# Tuning an antibody Fv against an XRE-family helix-turn-helix domain

The binder covers a mostly polar surface near the target's N-terminus: a helix rich in charged residues, the loops on either side, and parts of the following helices. The target is the XRE-family HTH domain of a DNA-binding transcriptional regulator from Bacillota.

Target sequence: MKANKLLDLREDKNLTQADIAKTLNVNQTTYSRYERGDINIPLDILIKMALFFNTSIDYILNLTNEKKPYKRKR

Starting Fv: VH: QVQLVQSGAEVKKPGSSVKVSCKASGYTFTSYRIHWVRQAPGQGLEWIGYISPSYGSTEYNQKFKDKATITADESTNTAYMELSSLRSEDTAVYYCARQDRALLYWGQGTLVTVSS VL: DIQMTQSPSTLSASVGDRVTITCSASSSINFLHWYQQKPGKAPKLLIYTNSNLQSGVPARFSGSGSGTEFTLTISSLQPDDFATYYCHQNNSLPWTFGQGTKVEVK

This is the structural model for those sequences.
């Protein structure tokens, strides 16, 4: 199973899965599945995650260790 | 209900090693960090480090970086902490705890006694 | 490292007393937690994130403070409250605890 950084991003903000699920407007059980990698994350949810955590999609998907996002469009 | 059950007390000689286990149940093991905290007799709490079981990443208190090795086995829902090169100063109760904001769920503790 | 300093180290009190324990951080933090520990037992979470009462903890416990100064208050001490109390920060690595405050019978 491919890991993602969602657990670390959540815990570093001192948030529960329920807290994040509310922010993303998804069921907590659905968020839990995203975090475990049991289902694919929809692109609109990935965008919300990247904005909320102020990080890149690459970081969320464990493709880089660089947490700072790339400069975003104007 | 969330439970963390630790392995039993150990008596060890100086220079040896010990591996303490922490078996988790009642929740999704890979969704939460497991931390290790020690308490020497009559003393306060010291944070050792944690593991993120989903991909095995660890963070250590620099004080314990060369003393402790934290691992996890996802197939058995068990976290481990190995202490190497034991000295009398390593005598303490060692706790595992699950992070959920703070440390809400704790194991019962494992006494490690290092005596010559 | 962020040092956490508790005051007092030991406090003698009677049932019914209002008890106040303070915790000072060497630099500003956002996440401060309080634990109770009785001899031979694991710590028990009382207050998380400065002022939030953990489920199942009696309402006589409260937490307050921000920045570098934090307080745990027991409004009317009960026999079950004689224990050692620890503050804890998980804002920065390494996580650090205060040295503890023992609340004992007068």
């Amino acid at each position: 199973m491919k890991a993602n950084k969602l657990l670390d991003l959540r815990e570093d903000k001192n948030l529960t899965q329920a807290d994040i699920a509310k922010t993303l407007n998804v069921n907590q059980t659905t968020y839990s599945r995203y975090e475990r990698g049991d289902i694919n994350i929809p692109l609109d949810i990935l965008i919300k995650m990247a904005l909320f955590f102020n990080t890149s999609i690459d970081y969320i998907l464990n493709l880089t260790n660089e947490k700072k996002p790339y400069k975003r469009k104007r | 209900q969330v439970q963390l059950v630790q392995s039993g007390a150990e008596v060890k000689k100086p220079g040896s090693s010990v591996k303490v286990s922490c078996k988790a149940s009642g929740y999704t093991f890979t969704s939460y960090r497991i931390h290790w905290v020690r308490q020497a007799p009559g003393q306060g709490l010291e944070w050792i480090g944690y593991i993120s079981p989903s991909y095995g990443s660890t963070e250590y208190n620099q004080k314990f970086k060369d003393k402790a090795t934290i691992t996890a086995d996802e197939s058995t829902n068990t976290a481990y902490m190995e202490l190497s090169s034991l000295r009398s100063e390593d005598t303490a109760v060692y706790y595992c705890a699950r992070q959920d904001r703070a440390l809400l769920y704790w194991g019962q503790g494992t006494l490690v006694t290092v005596s010559s | 490292d962020i040092q956490m300093t508790q005051s007092p180290s030991t406090l003698s009190a009677s049932v019914g007393d209002r008890v106040t324990i303070t915790c000072s951080a060497s630099s500003s933090i956002n996440f401060l937690h309080w634990y109770q520990q009785k001899p031979g037992k694991a710590p028990k979470l009382l207050i998380y994130t400065n002022s939030n009462l953990q489920s199942g903890v009696p309402a006589r416990f409260s937490g307050s403070g921000s920045g570098t100064e934090f307080t745990l208050t027991i409004s009317s001490l009960q026999p079950d409250d004689f224990a050692t109390y620890y503050c804890h920060q998980n804002n920065s690595l390494p996580w650090t605890f205060g040295q503890g405050t023992k609340v004992e019978v007068k």

All structures and shifts in binding here come from computation, not experiment. HC and LC mark the binder's heavy and light chains, each numbered sequentially rather than by an antibody scheme. Residues without a prefix belong to the target. Each candidate is built on and compared with the baseline, the best design so far.

## HC R33→T and HC Q99→V

HC R33, in CDR-H1, lies against L7, D8 and E11 and forms salt bridges with D8 and D12. HC Q99, in CDR-H3, rests on E11. On this prediction, the changes would make binding much weaker, so the baseline stays.

The candidate has no reliable pose. Losing a positive charge beside an acidic patch is a plausible cause, though the valine may contribute.

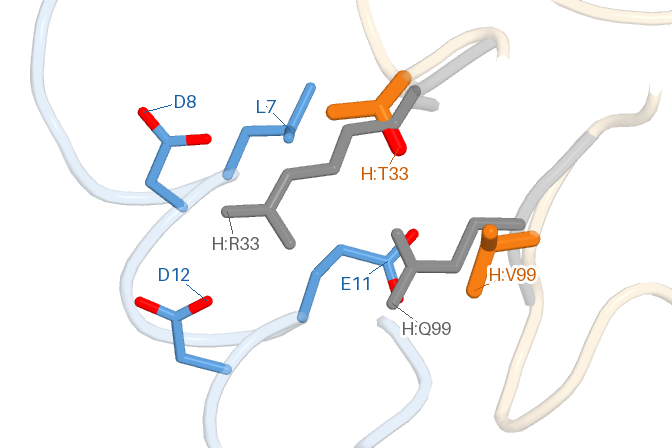
HC R33→T and HC Q99→V are overlaid on the earlier pose near L7, D8, E11 and D12, with old side chains gray, new ones orange and target residues blue. Here and below, any dashes link polar atoms that lie close in one sampled model; only those that persist from model to model count as bonds in the text.

## HC Q99→S

Here the glutamine resting on E11 changes alone. Following HC Q99→S, the binder is expected to hold the target more tightly, and this becomes the baseline.

The serine hydrogen-bonds to E11. Elsewhere, HC Y55 gains contact with K5, while HC R101 loses its salt bridge to D19. A short hydroxyl side chain probably meets the carboxylate more easily than the longer amide does.

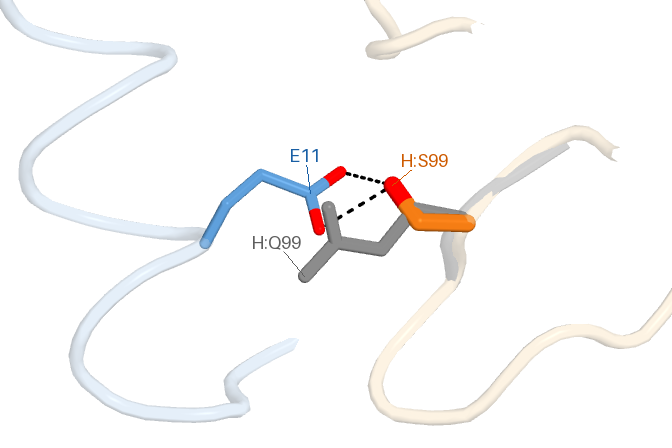
HC Q99→S is shown beside E11.

## HC S31→K

HC S31, in CDR-H1, hydrogen-bonds through its backbone to R10. The sequence containing HC S31→K is predicted to bind more loosely and is dropped.

No dependable pose emerges. A long, positive side chain may be unwelcome so close to R10 and R36.

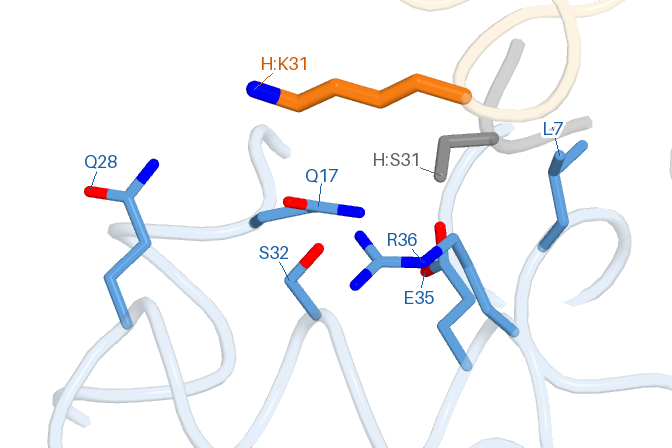
HC S31→K is shown with L7, Q17, Q28, S32, E35 and R36.

## HC T28→W

HC T28, also in CDR-H1, leans on R36. Relative to the baseline, HC T28→W gives a roughly equivalent predicted binder, so the threonine stays.

The tryptophan leans on R36 too. Aromatic rings can stack well with arginine, but this one finds no additional partner, which may explain the tie.

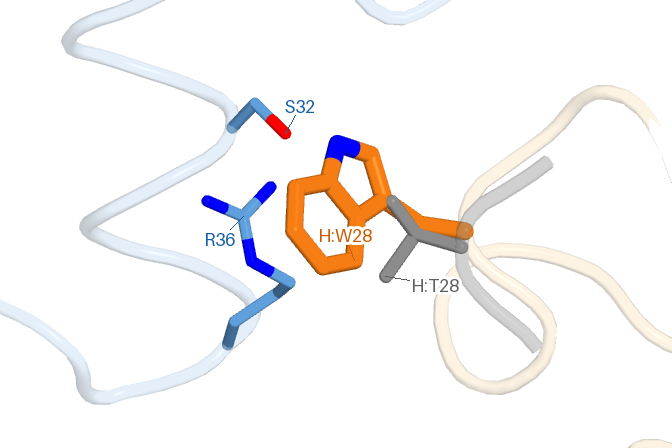
HC T28→W is shown near S32 and R36.

## HC S31→N, HC S99→A and HC R101→F

HC S31 bonds to R10 and HC S99 to E11, while HC R101, in CDR-H3, lies along N14, L15 and T16. In silico, this candidate's affinity falls far below the baseline's, and it is discarded.

Its pose is uncertain. Alanine cannot supply the serine's side-chain hydrogen bond, and phenylalanine puts a nonpolar ring by a largely polar loop, but blame cannot be divided among the changes.

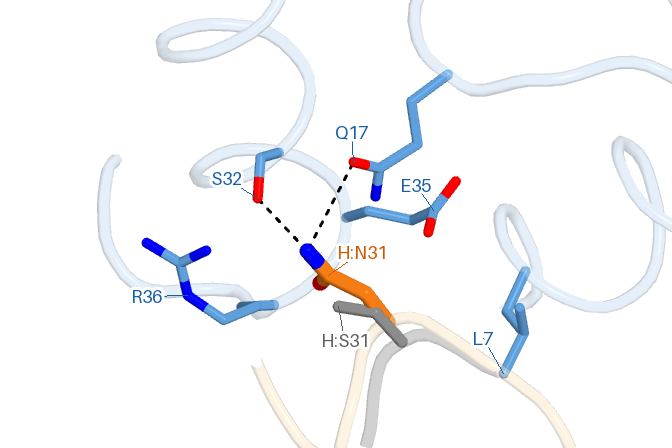
HC S31→N is shown with L7, Q17, S32, E35 and R36.

## HC F29→L

HC F29 makes no lasting contact with the target. On this prediction, HC F29→L would weaken binding, so the phenylalanine remains.

The leucine makes no lasting contact either, leaving the loss unexplained by the interface. This position usually points into the antibody, so a smaller side chain may support CDR-H1 less well.

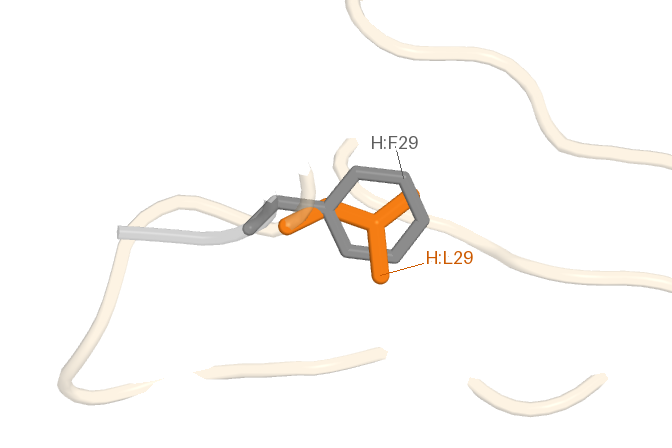
HC F29→L is shown with no target residue close enough to draw.

## HC R33→E and HC R101→N

HC R33 pairs with D8 and D12, and HC R101 runs along N14 to T16. Following these changes, the binder is expected to bind far less tightly, and neither is kept.

The model cannot place it with confidence. Glutamate among D8, E11 and D12 would likely turn attraction into repulsion, though the loss of HC R101 may also matter.

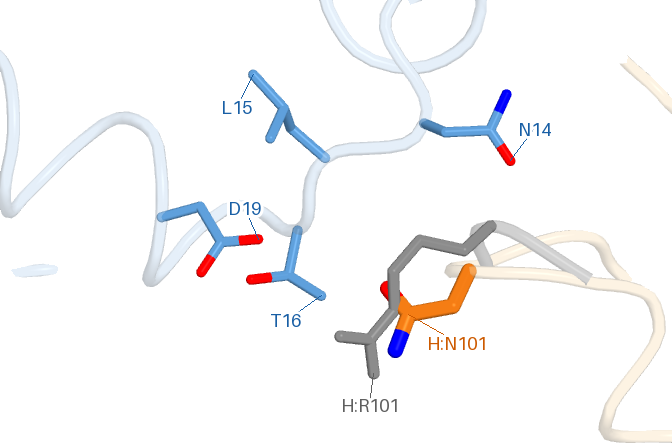
HC R101→N is overlaid on the earlier pose near N14, L15, T16 and D19.

## HC R33→Y, HC R101→D and LC F31→Y

The same arginines, facing the acidic helix and the loop after it, change along with LC F31, which touches K13 and N14 from CDR-L1. This sequence is predicted to bind much more loosely and is set aside.

Again there is no trustworthy pose. Tyrosine cannot form salt bridges, and the aspartate may repel nearby D19. The light-chain change cannot be judged separately.

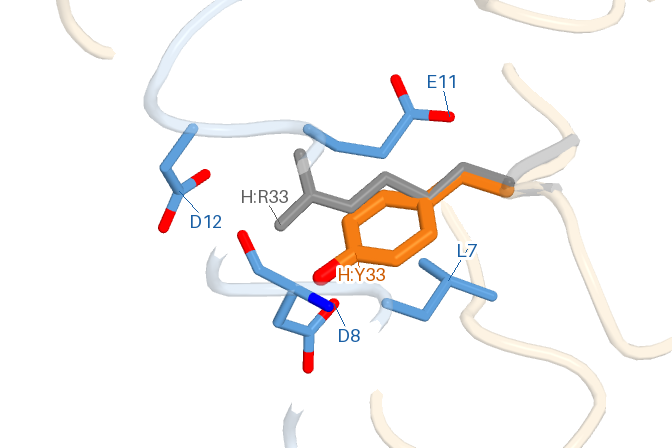
HC R33→Y is overlaid on the earlier pose near L7, D8, E11 and D12.

## HC S99→R and HC R101→E

HC S99 hydrogen-bonds to E11, and HC R101 covers N14 to T16. Relative to the baseline, the pair makes a poorer predicted binder and is not adopted.

The pose is unresolved. Arginine complements E11 in charge but may be too bulky here, while the glutamate brings negative charge toward D19.

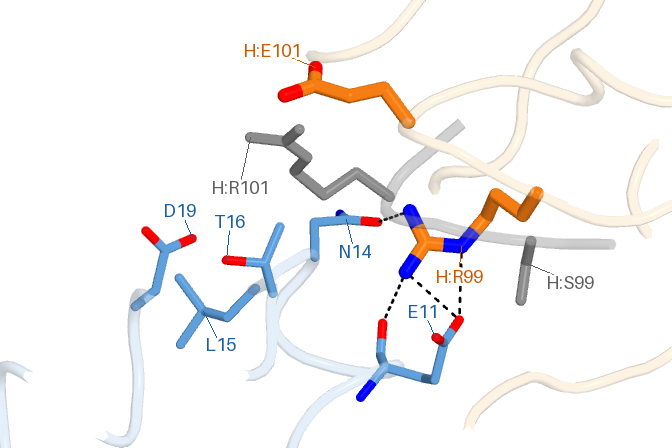
HC S99→R and HC R101→E are shown with E11, N14, L15, T16 and D19.

## HC S54→L

HC S54, in CDR-H2, only grazes A3 and N4. In silico, the HC S54→L candidate's affinity improves greatly, making it the new baseline.

The leucine settles against L7 and R36, probably burying nonpolar surface on L7 and the arginine's aliphatic stem. Neighboring contacts shift as well. HC Y32 now touches T16 and bonds to the backbone of Q17. HC R33 gains a backbone hydrogen bond to E11 but stops packing against L7 and D8, and HC S52 loses its bond to D8.

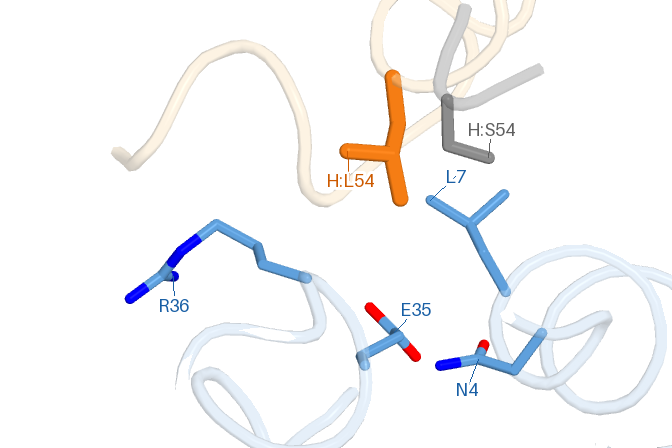
HC S54→L is shown with N4, L7, E35 and R36.

## HC S52→N, HC D100→A and LC N91→D

HC S52 now just brushes L7 and D8, HC D100 rests on T16, and LC N91 has no persistent target contact. On this prediction, the changes would strengthen binding, and all three enter the baseline.

HC N52 reaches L7 and hydrogen-bonds to D8, while HC A100 contacts L15 as well as T16. LC D91 stays off the target. HC Y55 trades its contacts with N4 and L7 for a bond to the backbone of A3. The restored bond to D8 and the removal of an acid near E11 could each help, but neither is tested alone.

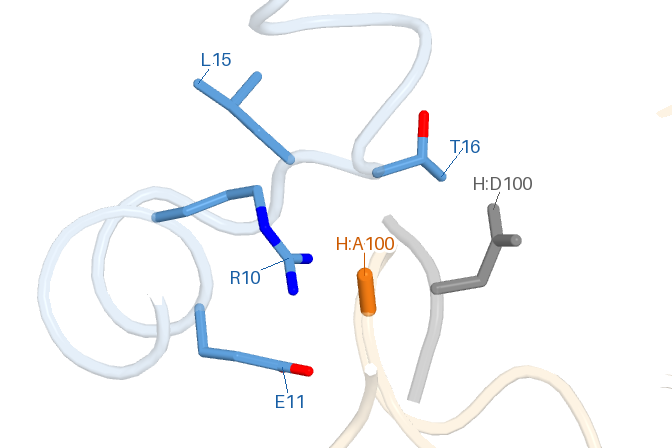
HC D100→A is shown with R10, E11, L15 and T16.

## HC R33→K and HC Y50→F

HC R33 bridges to D8 and D12 and contacts E11, whereas HC Y50 has no stable contact. Following these changes, the binder is expected to bind less tightly, so the baseline stands.

The lysine keeps D8 and E11 and touches L7, but loses the salt bridge to D12. Arginine's broad guanidinium group probably spans the aspartates better. HC F50 remains out of contact, though an indirect effect is possible.

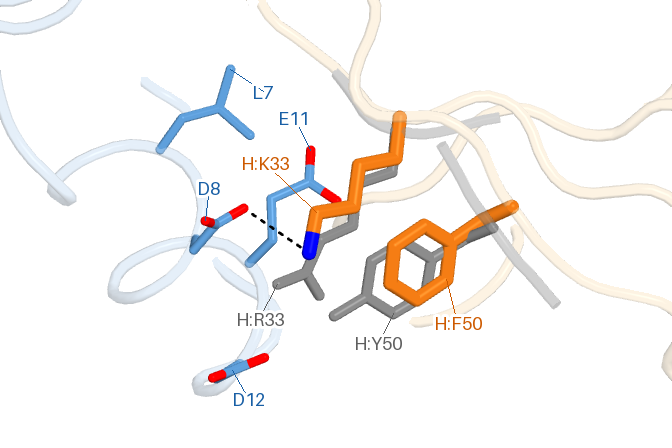
HC R33→K and HC Y50→F are shown with L7, D8, E11 and D12.

## HC L54→S

This change returns the leucine lying against L7 and R36 to serine. The sequence containing HC L54→S is predicted to bind more loosely, so the leucine stays.

The serine scarcely reaches L7 and misses R36, and HC Y55 loses its bond to A3. This supports the idea that nonpolar bulk matters here.

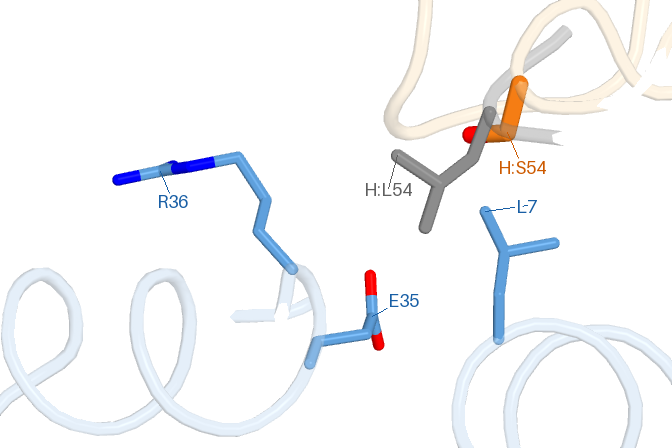
HC L54→S is shown with L7, E35 and R36.

## HC S31→N and HC N52→L

HC S31 hydrogen-bonds to R10 and Q17, while HC N52 touches L7 and bonds to D8. Relative to the baseline, these changes make a far poorer predicted binder and are dropped.

HC N31 preserves the serine's bonds and also packs against Q17. HC L52 keeps L7 but cannot bond to D8, and HC Y55 loses its bond to A3. That points toward the leucine without clearing the asparagine.

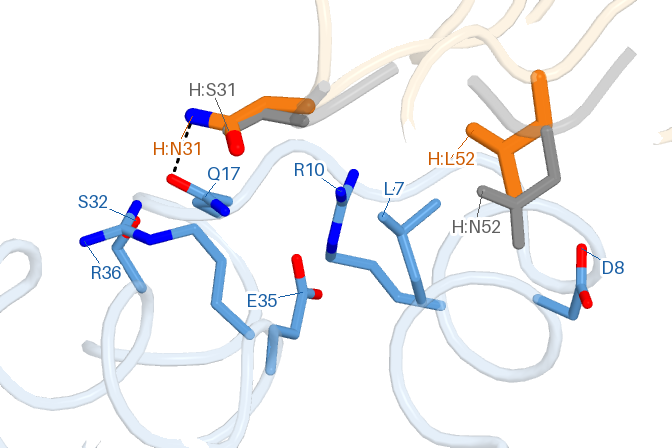
HC S31→N and HC N52→L are shown with L7, D8, R10, Q17, S32, E35 and R36.

## HC S57→T and LC W95→Y

HC S57 lightly touches K2, and LC W95, in CDR-L3, makes no consistent contact. In silico, this candidate's affinity improves, and it becomes the baseline.

HC T57 has no regular target contact, and LC Y95 only skims D12. Such faint contacts do not explain the gain or show which change is responsible.

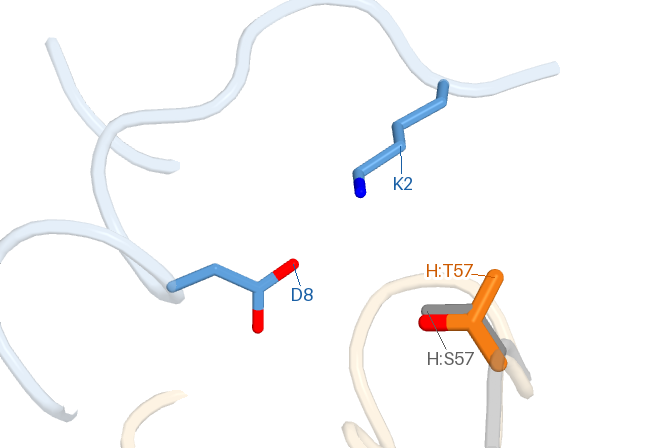
HC S57→T is shown near K2 and D8.

## HC N52→I

HC N52 sits against L7 and bonds to D8. On this prediction, HC N52→I would make binding weaker, so the asparagine is retained.

Isoleucine, like leucine, keeps L7 but gives up the bond to D8, while HC Y55 shifts its bond from the backbone of A3 to that of N4. This lone change suggests that the position needs a polar partner for D8.

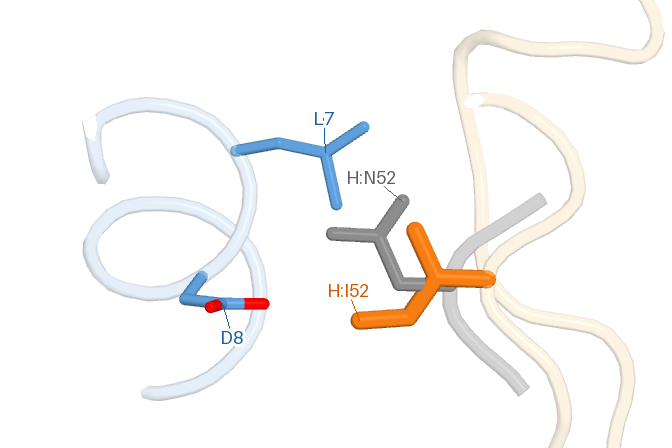
HC N52→I is shown with L7 and D8.

## The resulting design

The best design overall carries HC S52→N, HC S54→L, HC S57→T, HC Q99→S, HC D100→A, LC N91→D and LC W95→Y. It is predicted to bind far better than the start, with a confidently modelled interface.

Final Fv: VH: QVQLVQSGAEVKKPGSSVKVSCKASGYTFTSYRIHWVRQAPGQGLEWIGYINPLYGTTEYNQKFKDKATITADESTNTAYMELSSLRSEDTAVYYCARSARALLYWGQGTLVTVSS VL: DIQMTQSPSTLSASVGDRVTITCSASSSINFLHWYQQKPGKAPKLLIYTNSNLQSGVPARFSGSGSGTEFTLTISSLQPDDFATYYCHQNDSLPYTFGQGTKVEVK

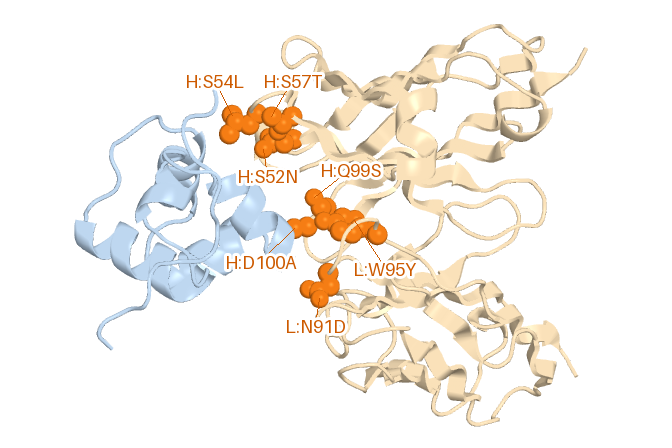
The final complex shows the target in pale blue and the binder in pale orange, with side chains that differ from the start as orange spheres.

## What this target wants from a binder

The predictions favor meeting the acidic helix with charge and well-placed hydrogen bonds: HC R33 for D8 and D12, HC N52 for D8, and the small HC S99 for E11. Beside them, they favor a hydrophobic side chain, HC L54, against L7 and R36.

Around this core, HC Y55 holds K2 and A3, while HC S31 and HC Y32 engage R10, T16 and Q17. HC A100, HC R101 and HC A102 line the N14 to T16 loop, with the arginine again bridging to D19. LC F31 contacts K13, and LC N90 bonds to N14.

The predictions argue against lysine at HC 31, aliphatic side chains at HC 52, and shrinking HC L54 or HC F29. Extra bulk at HC 28 brings no computed benefit. Replacing HC R33 or HC R101 also looks unfavorable, although each is only ever changed alongside other residues.